Mutating an antibody Fv against a bacterial acyl CoA binding protein

Target, acyl CoA binding protein: MSDSIENNQMELGQIQQDFEQACAKARQLPDVDPSDLLDLYALYKQAVVGDASGPRPGILDLRKQAKFDAWAAIKGMPVTEAMQSYTRRINELIEELYE

Starting Fv, numbered sequentially along each chain: VH: EVQLQQSGAELVKPGASVKLSCTASGFTIRKKYMHWVKQRPEQGLEWIGRIYLRRGSIKYDPKFQGKATITADTSSNTAYLQLSSLTSEDTAVYYCARAYSMDYWGQGTTLTVSS VL: DIVLTQSQKFMSTSVGDRVSVTCKASQNVIIFLAWYQQKPGQSPKALIYSASSRYSGVPDRFTGSGSGTDFTLTISNVQSEDLAEYFCQQARSTPFTFGGGTKLEIK

Co-folded model of the target and the binder:
Amino acid sequence: MSDSIENNQMELGQIQQDFEQACAKARQLPDVDPSDLLDLYALYKQAVVGDASGPRPGILDLRKQAKFDAWAAIKGMPVTEAMQSYTRRINELIEELYE
Amino acid sequence: EVQLQQSGAELVKPGASVKLSCTASGFTIRKKYMHWVKQRPEQGLEWIGRIYLRRGSIKYDPKFQGKATITADTSSNTAYLQLSSLTSEDTAVYYCARAYSMDYWGQGTTLTVSS
Amino acid sequence: DIVLTQSQKFMSTSVGDRVSVTCKASQNVIIFLAWYQQKPGQSPKALIYSASSRYSGVPDRFTGSGSGTDFTLTISNVQSEDLAEYFCQQARSTPFTFGGGTKLEIK
């Protein structure tokens, strides 16, 4: 019981640390494909804010509408899963860009 | 090892079209940005555009819109550059390059457009 | 379009010297600047990405520096095989653009 709780806390700490490092890497990305940026936006919002809520942006701002729709499409994804998916995608992008 | 093998030199008449090829080995083009670059002695290096097959997206420099068509075939691991309505201004060496950073370049294809 | 200016079109140096090739961008490219080497009769070879990161196999005598609009490629302990033209290239935004090149002659 106690060891299981401590292991979960350590694992969550590592997940969050990896996510923060991935966010730092993301701020230094070039202008990659818009679909990749949209996927990263959705995962980031789910990780930091949680489920999408509020009114869907109107059709006069298609960029904001696409961002909201991408975020809303992963509603219910656990915060830790969103963090891990974001981190994995950032690391894959770096490989595709420079390796 | 990584290689980009480009098709051979072309001598064509004005008004024709040509399709240049760039075959990759040592990696899968579906997972990389693939670029085309034009080089002329007095105009230097000019980026034509790139294809990103993972997302199905293509970008061109506006100067090459309508002139250049970039395609690719994942089954043959080959990228293509088609140039239409050729003029003497299209006489150049054309390179393909991989990855967003253009970390590896093919050997180049010389295109000569002459009457 | 982001214009890259390499103000020195020709440079002459000797084996063992240190030489610096400069590149100035018309707009902020942050760190998204690359350097290429093109030897006579060859295709370009990638040296540096993201302003200062060397590709595997590139000698450590090639050093990239700078950010924003002002960038430098420094070649220390110049070797005879460094005879080439050197180009900067920005990857901040499309269309990607290249500098006009700097031809390095080795005496």

All structures and binding outcomes here are computed predictions, not measurements.

1. The starting design is the first reference. This step mutates heavy-chain Ser57 to Asn, heavy-chain Ser101 to Ala and light-chain Tyr55 to Trp. Ser57 hydrogen-bonds to target Asp33, Ser101 bonds to the backbone of target Leu97 and rests on Tyr98, and Tyr55 grazes Tyr98. Would you expect this to destabilise the complex? Result: Yes, it is predicted to be less stable. No reliable pose emerges, though losing the serine hydroxyls may contribute.

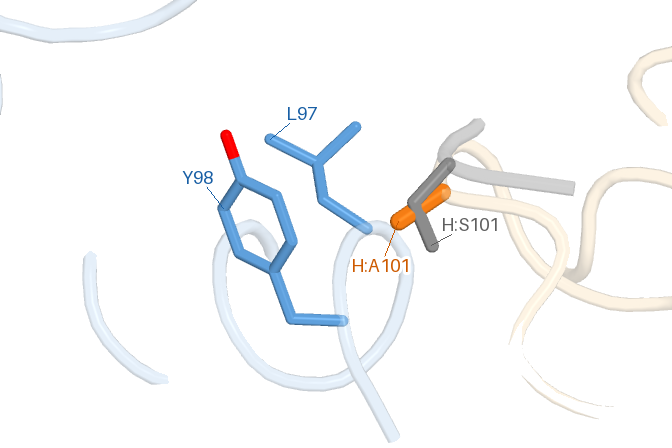
Heavy-chain Ser101 to Ala beside target Leu97 and Tyr98, with old side chains gray, new ones orange and target residues blue. Dashes in these pictures mark polar contacts in a single prediction; some don't hold up in repeat predictions, and the text doesn't count them.

2. Heavy-chain Arg55 (CDR-H2) forms salt bridges with target Asp36 and Asp39, while light-chain Ser93 brushes target Asp31. Does mutating Arg55 to Phe and Ser93 to Leu leave affinity intact? Result: No, predicted affinity drops. The binding pose becomes uncertain, plausibly because hydrophobic groups suit these acidic surroundings poorly.

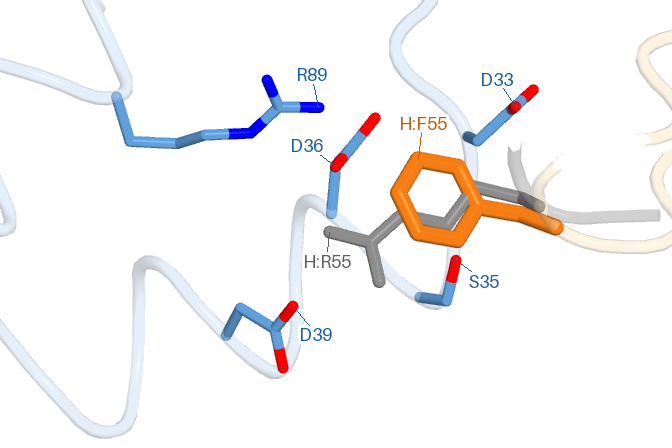
Heavy-chain Arg55 to Phe near target Asp33, Ser35, Asp36, Asp39 and Arg89.

3. Are heavy-chain Arg55 to Val and light-chain Tyr55 to Leu, replacing those same salt bridges and a faint contact with target Tyr98, favourable or unfavourable? Result: Unfavourable for predicted binding. Again the Fv cannot be placed reliably. Steps 2 and 3 both remove Arg55, suggesting its charge matters.

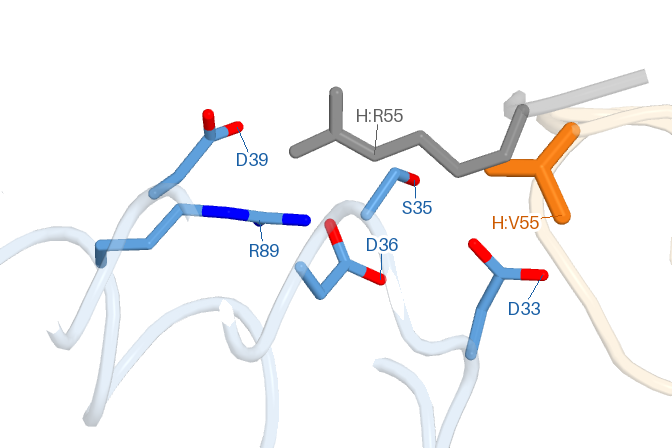
Heavy-chain Arg55 to Val near target Asp33, Ser35, Asp36, Asp39 and Arg89.

4. Heavy-chain Arg54 pairs with target Glu96 but lies near the like-charged target Arg89. Heavy-chain Ser101 (CDR-H3) holds target Leu97 and Tyr98, and light-chain Ser53 has no lasting contact. What is the binding outcome of Arg54 to Lys, Ser101 to Phe and Ser53 to Asn? Result: A large predicted improvement, and this becomes the reference. The pose shifts: Lys54 bridges target Glu96 and Glu99, and heavy-chain Arg55 now pairs with Glu96. Phe101 rests on Tyr98 without the Leu97 bonds, and Asn53 stays unengaged. Better charge pairing may explain the gain, but no mutation can be credited alone.

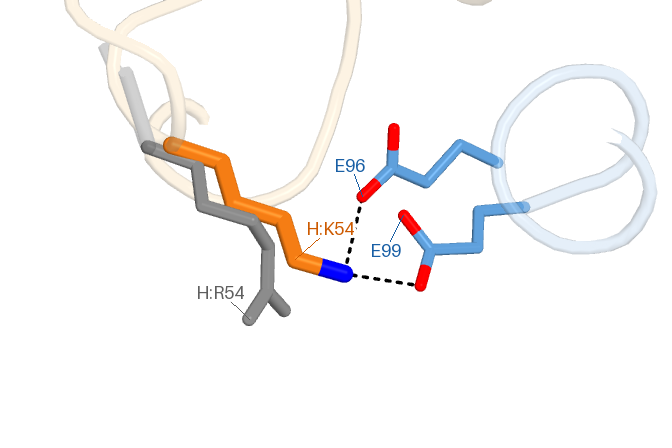
Heavy-chain Arg54 to Lys with target Glu96 and Glu99, the earlier binder superimposed on the variant's pose.

5. Heavy-chain Tyr52 and Arg55 both lie against target Glu96, Arg55 forming a salt bridge and Tyr52 also hydrogen-bonding to target Glu99. Do Tyr52 to Val and Arg55 to Gly make a better or a worse binder? Result: A much worse binder, by prediction. No dependable pose remains, probably because neither replacement can reach and bond to the glutamates.

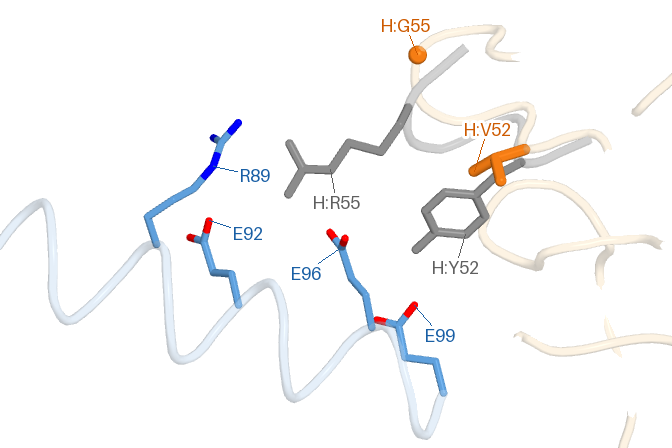
Heavy-chain Tyr52 to Val and Arg55 to Gly, overlaid on the reference pose near target Arg89, Glu92, Glu96 and Glu99.

6. Heavy-chain Ser57 hydrogen-bonds to target Asp33, and light-chain Ile30 (CDR-L1) leans on target Gln28. After Ser57 to Gly and Ile30 to Phe, does the binder attach better? Result: No, it is predicted to attach less well. Phe30 still meets Gln28, but Gly57 loses its bond, as does heavy-chain Tyr52 with target Glu99. These polar losses may account for the decline.

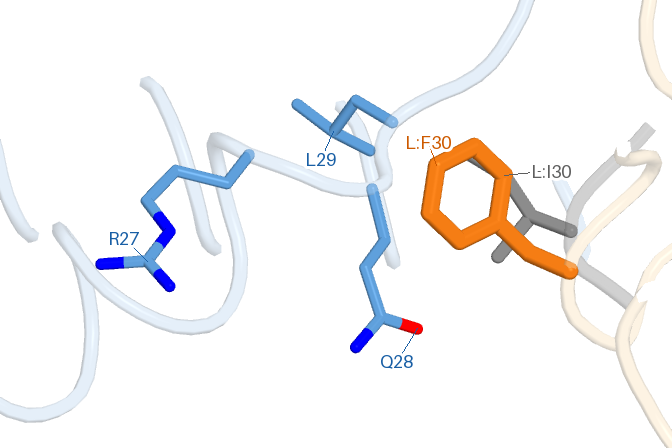
Light-chain Ile30 to Phe beside target Arg27, Gln28 and Leu29.

7. Heavy-chain Tyr33 and Ala99 only skim target Glu96 and Glu99, respectively. Would you expect Tyr33 to Leu and Ala99 to His to destabilise the complex? Result: Yes, it is likely destabilised severely. The pose is unresolved. Such faint contacts do not explain the loss; crowding by histidine or altered loop support are possibilities.

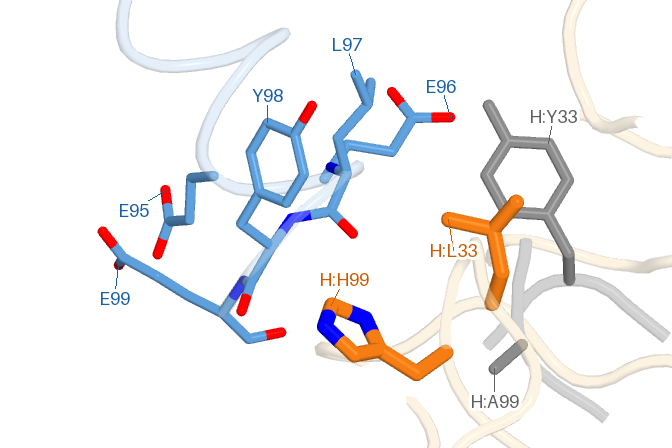
Heavy-chain Tyr33 to Leu and Ala99 to His near target Glu95 through Glu99.

8. Heavy-chain Lys54 bridges target Glu96 and Glu99, and heavy-chain Phe101 rests on target Tyr98. Do Lys54 to Arg and Phe101 to Asn leave affinity intact? Result: No, predicted affinity drops sharply, with no trustworthy pose. Arginine keeps the charge, so side-chain shape at 54, the lost ring at 101, or both may matter.

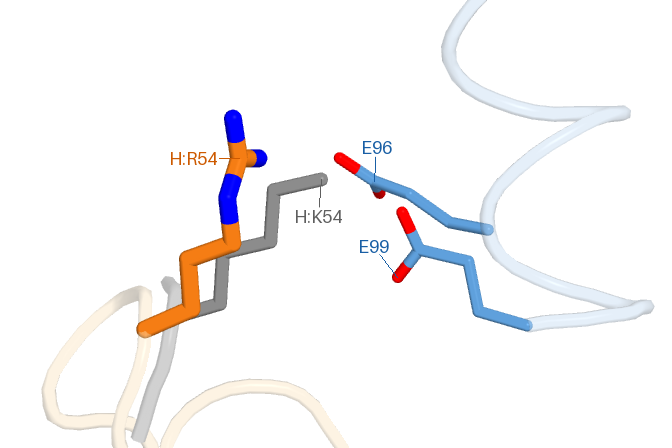
Heavy-chain Lys54 to Arg, overlaid on the reference pose beside target Glu96 and Glu99.

9. Heavy-chain Ala99 grazes target Glu99, and light-chain Ile30 sits against target Gln28. Are Ala99 to Gly and Ile30 to Gly favourable or unfavourable? Result: Neither; the prediction looks neutral, and the reference stays. Both contacts disappear, suggesting that they contribute little.

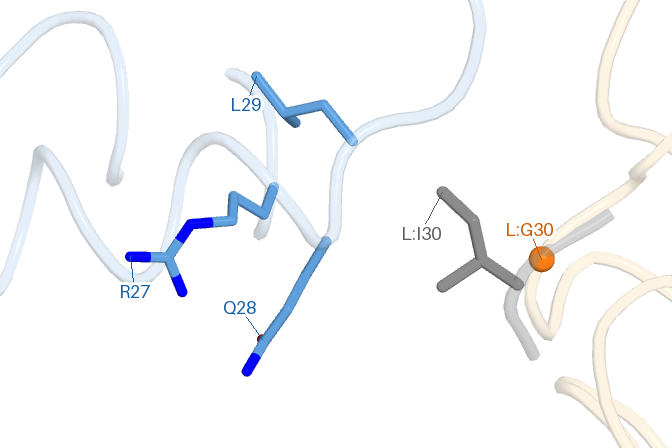
Light-chain Ile30 to Gly beside target Arg27, Gln28 and Leu29.

10. Light-chain Ile30 touches target Gln28, while light-chain Arg92 (CDR-L3) holds target Asp31 through a salt bridge and a backbone hydrogen bond. What is the outcome of Ile30 to Leu and Arg92 to Lys? Result: A predicted improvement, carried forward as the reference. Leu30 keeps the Gln28 contact. Lys92 keeps both links and also lies against target Pro30, a plausible source of the gain, though the mutations are not separated.

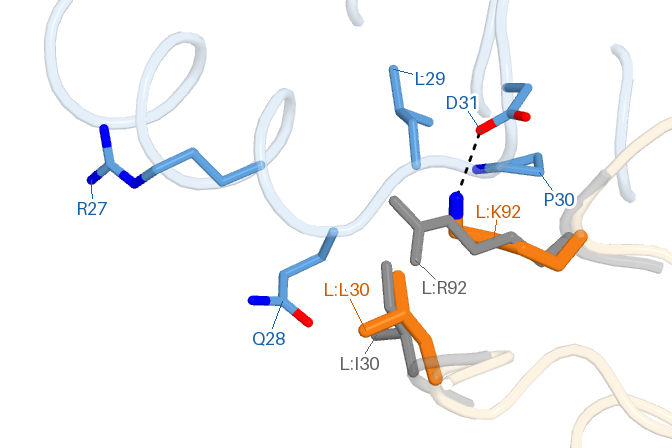
Light-chain Ile30 to Leu and Arg92 to Lys along target Arg27 through Asp31.

11. Heavy-chain Tyr52 engages target Glu96 and Glu99, heavy-chain Ser57 bonds to target Asp33, and light-chain Phe32 covers target Gln28, Leu29 and Pro30. Do Tyr52 to His, Ser57 to Gly and Phe32 to Ile make a better or a worse binder? Result: A far worse predicted binder. His52 scarcely reaches Glu96, Gly57 disengages, Ile32 misses Gln28, and heavy-chain Lys54 loses both salt bridges. The smaller side chains appear to loosen both sides of the interface.

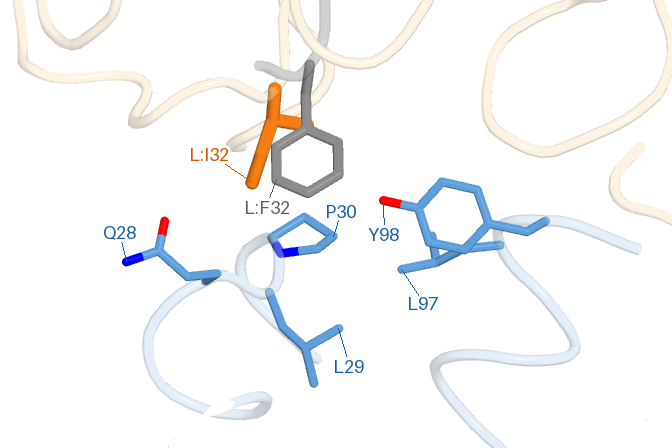
Light-chain Phe32 to Ile with target Gln28, Leu29, Pro30, Leu97 and Tyr98.

12. Heavy-chain Ala99 brushes target Glu99, and light-chain Lys92 grips target Pro30 and Asp31. After Ala99 to Gly and Lys92 to Gly, does the binder attach better? Result: No, modelled attachment weakens. Gly99 makes no steady contact, and Gly92 keeps only the backbone bond. Since Gly99 was tolerated in step 9, losing the lysine's charge and packing is the likelier cause.

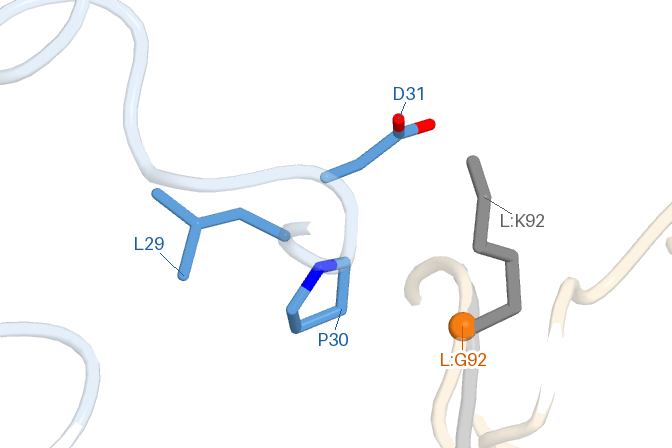
Light-chain Lys92 to Gly beside target Leu29, Pro30 and Asp31.

13. Heavy-chain Tyr33 skims target Glu96, and heavy-chain Tyr52 contacts both Glu96 and target Glu99. Would you expect Tyr33 to Asn and Tyr52 to Lys to destabilise the complex? Result: Yes, predicted stability falls greatly. Asn33 disengages, and Lys52 turns to target Asp31 and Asp33, while heavy-chain Lys59 loses its Asp33 salt bridge. The new charge pairs apparently cannot make up for the tyrosines and the displaced contacts.

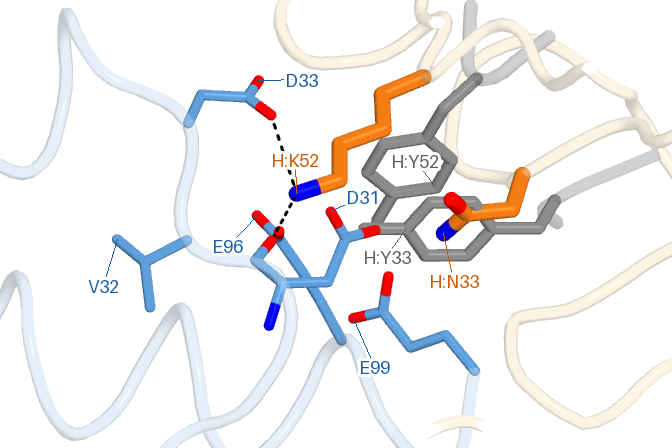
Heavy-chain Tyr33 to Asn and Tyr52 to Lys near target Asp31, Val32, Asp33, Glu96 and Glu99.

14. Heavy-chain Lys59 pairs with target Asp33, light-chain Phe32 covers target Gln28 through Pro30, and light-chain Lys92 holds target Pro30 and Asp31. Do Lys59 to Arg, Phe32 to Met and Lys92 to Ile leave affinity intact? Result: No, computed affinity drops. Arg59 keeps its salt bridge, but Met32 reaches only Pro30, and Ile92 keeps its packing and backbone bond without the charge pair. Reduced coverage and the missing charge probably both cost something.

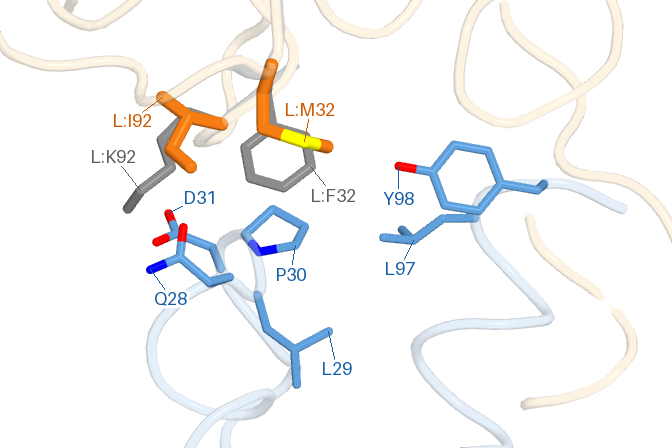
Light-chain Phe32 to Met and Lys92 to Ile with target Gln28 through Asp31, Leu97 and Tyr98.

15. Light-chain Phe32 lies across target Gln28 through Pro30, and light-chain Ser50 (CDR-L2) hydrogen-bonds to target Tyr98. Are Phe32 to Tyr and Ser50 to Met favourable or unfavourable? Result: Favourable in the prediction, giving a new reference. Tyr32 keeps the ring's contacts, adds target Leu97 and bonds to the Gln28 backbone. Met50 lies against Leu97 and Tyr98, while heavy-chain Phe101 leaves Tyr98. The added bond and hydrophobic cover plausibly act together.

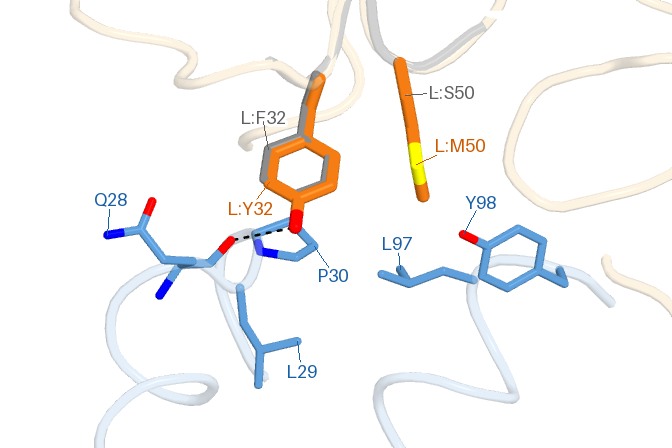
Light-chain Phe32 to Tyr and Ser50 to Met with target Gln28, Leu29, Pro30, Leu97 and Tyr98.

16. Light-chain Tyr32 spans target Gln28 through Pro30 and Leu97, and light-chain Ser93 hydrogen-bonds to target Asp31. What is the outcome of Tyr32 to Asn and Ser93 to Lys? Result: A large reduction in predicted binding. Asn32 keeps the Gln28 backbone bond but packs only against Pro30, and Lys93 hardly meets Asp31 despite its opposite charge. The hydrogen bond at 32 seems insufficient without the ring.

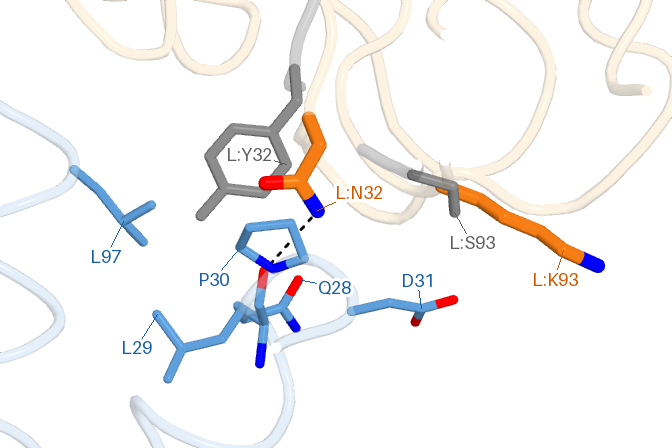
Light-chain Tyr32 to Asn and Ser93 to Lys with target Gln28 through Asp31 and Leu97.

The best design is the reference from step 15, with a confidently modelled interface and far better predicted binding than the start. It carries heavy-chain Lys54 and Phe101, and light-chain Leu30, Tyr32, Met50, Asn53 and Lys92.

Final Fv: VH: EVQLQQSGAELVKPGASVKLSCTASGFTIRKKYMHWVKQRPEQGLEWIGRIYLKRGSIKYDPKFQGKATITADTSSNTAYLQLSSLTSEDTAVYYCARAYFMDYWGQGTTLTVSS VL: DIVLTQSQKFMSTSVGDRVSVTCKASQNVLIYLAWYQQKPGQSPKALIYMASNRYSGVPDRFTGSGSGTDFTLTISNVQSEDLAEYFCQQAKSTPFTFGGGTKLEIK

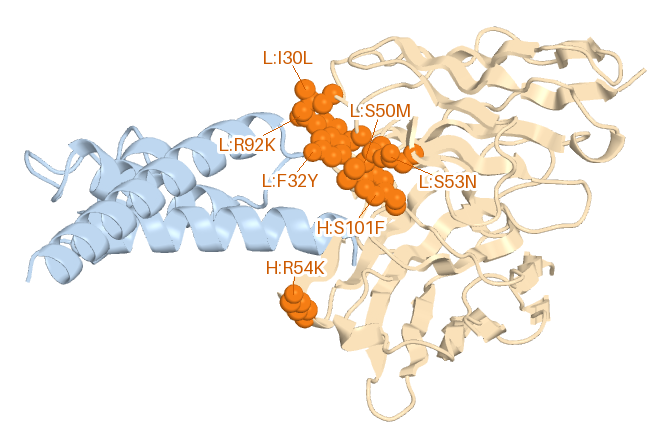
The final complex, with the target pale blue, the binder pale orange and side chains that differ from the start as orange spheres.

The predictions favour well-placed positive charges against this target's acidic residues: heavy-chain Lys54 at target Glu99, heavy-chain Arg55 at Glu92 and Glu96, heavy-chain Lys59 at Asp33, and light-chain Lys92 at Asp31. They also favour hydroxyl groups, with heavy-chain Tyr52 bonding to target Glu99 and light-chain Ser93 to target Asp31. Target Leu29, Pro30, Leu97 and Tyr98 suit aromatic or hydrophobic cover, shared among light-chain Tyr32, light-chain Met50 and heavy-chain Tyr100.

The predictions argue against removing the charge at heavy-chain 55 or light-chain 92, and against replacing the rings at heavy-chain 33 and 52 or light-chain 32 with smaller or non-aromatic groups. Extra lysines are no sure gain, even beside an aspartate. Because every step combines mutations, these preferences for individual positions remain inferences.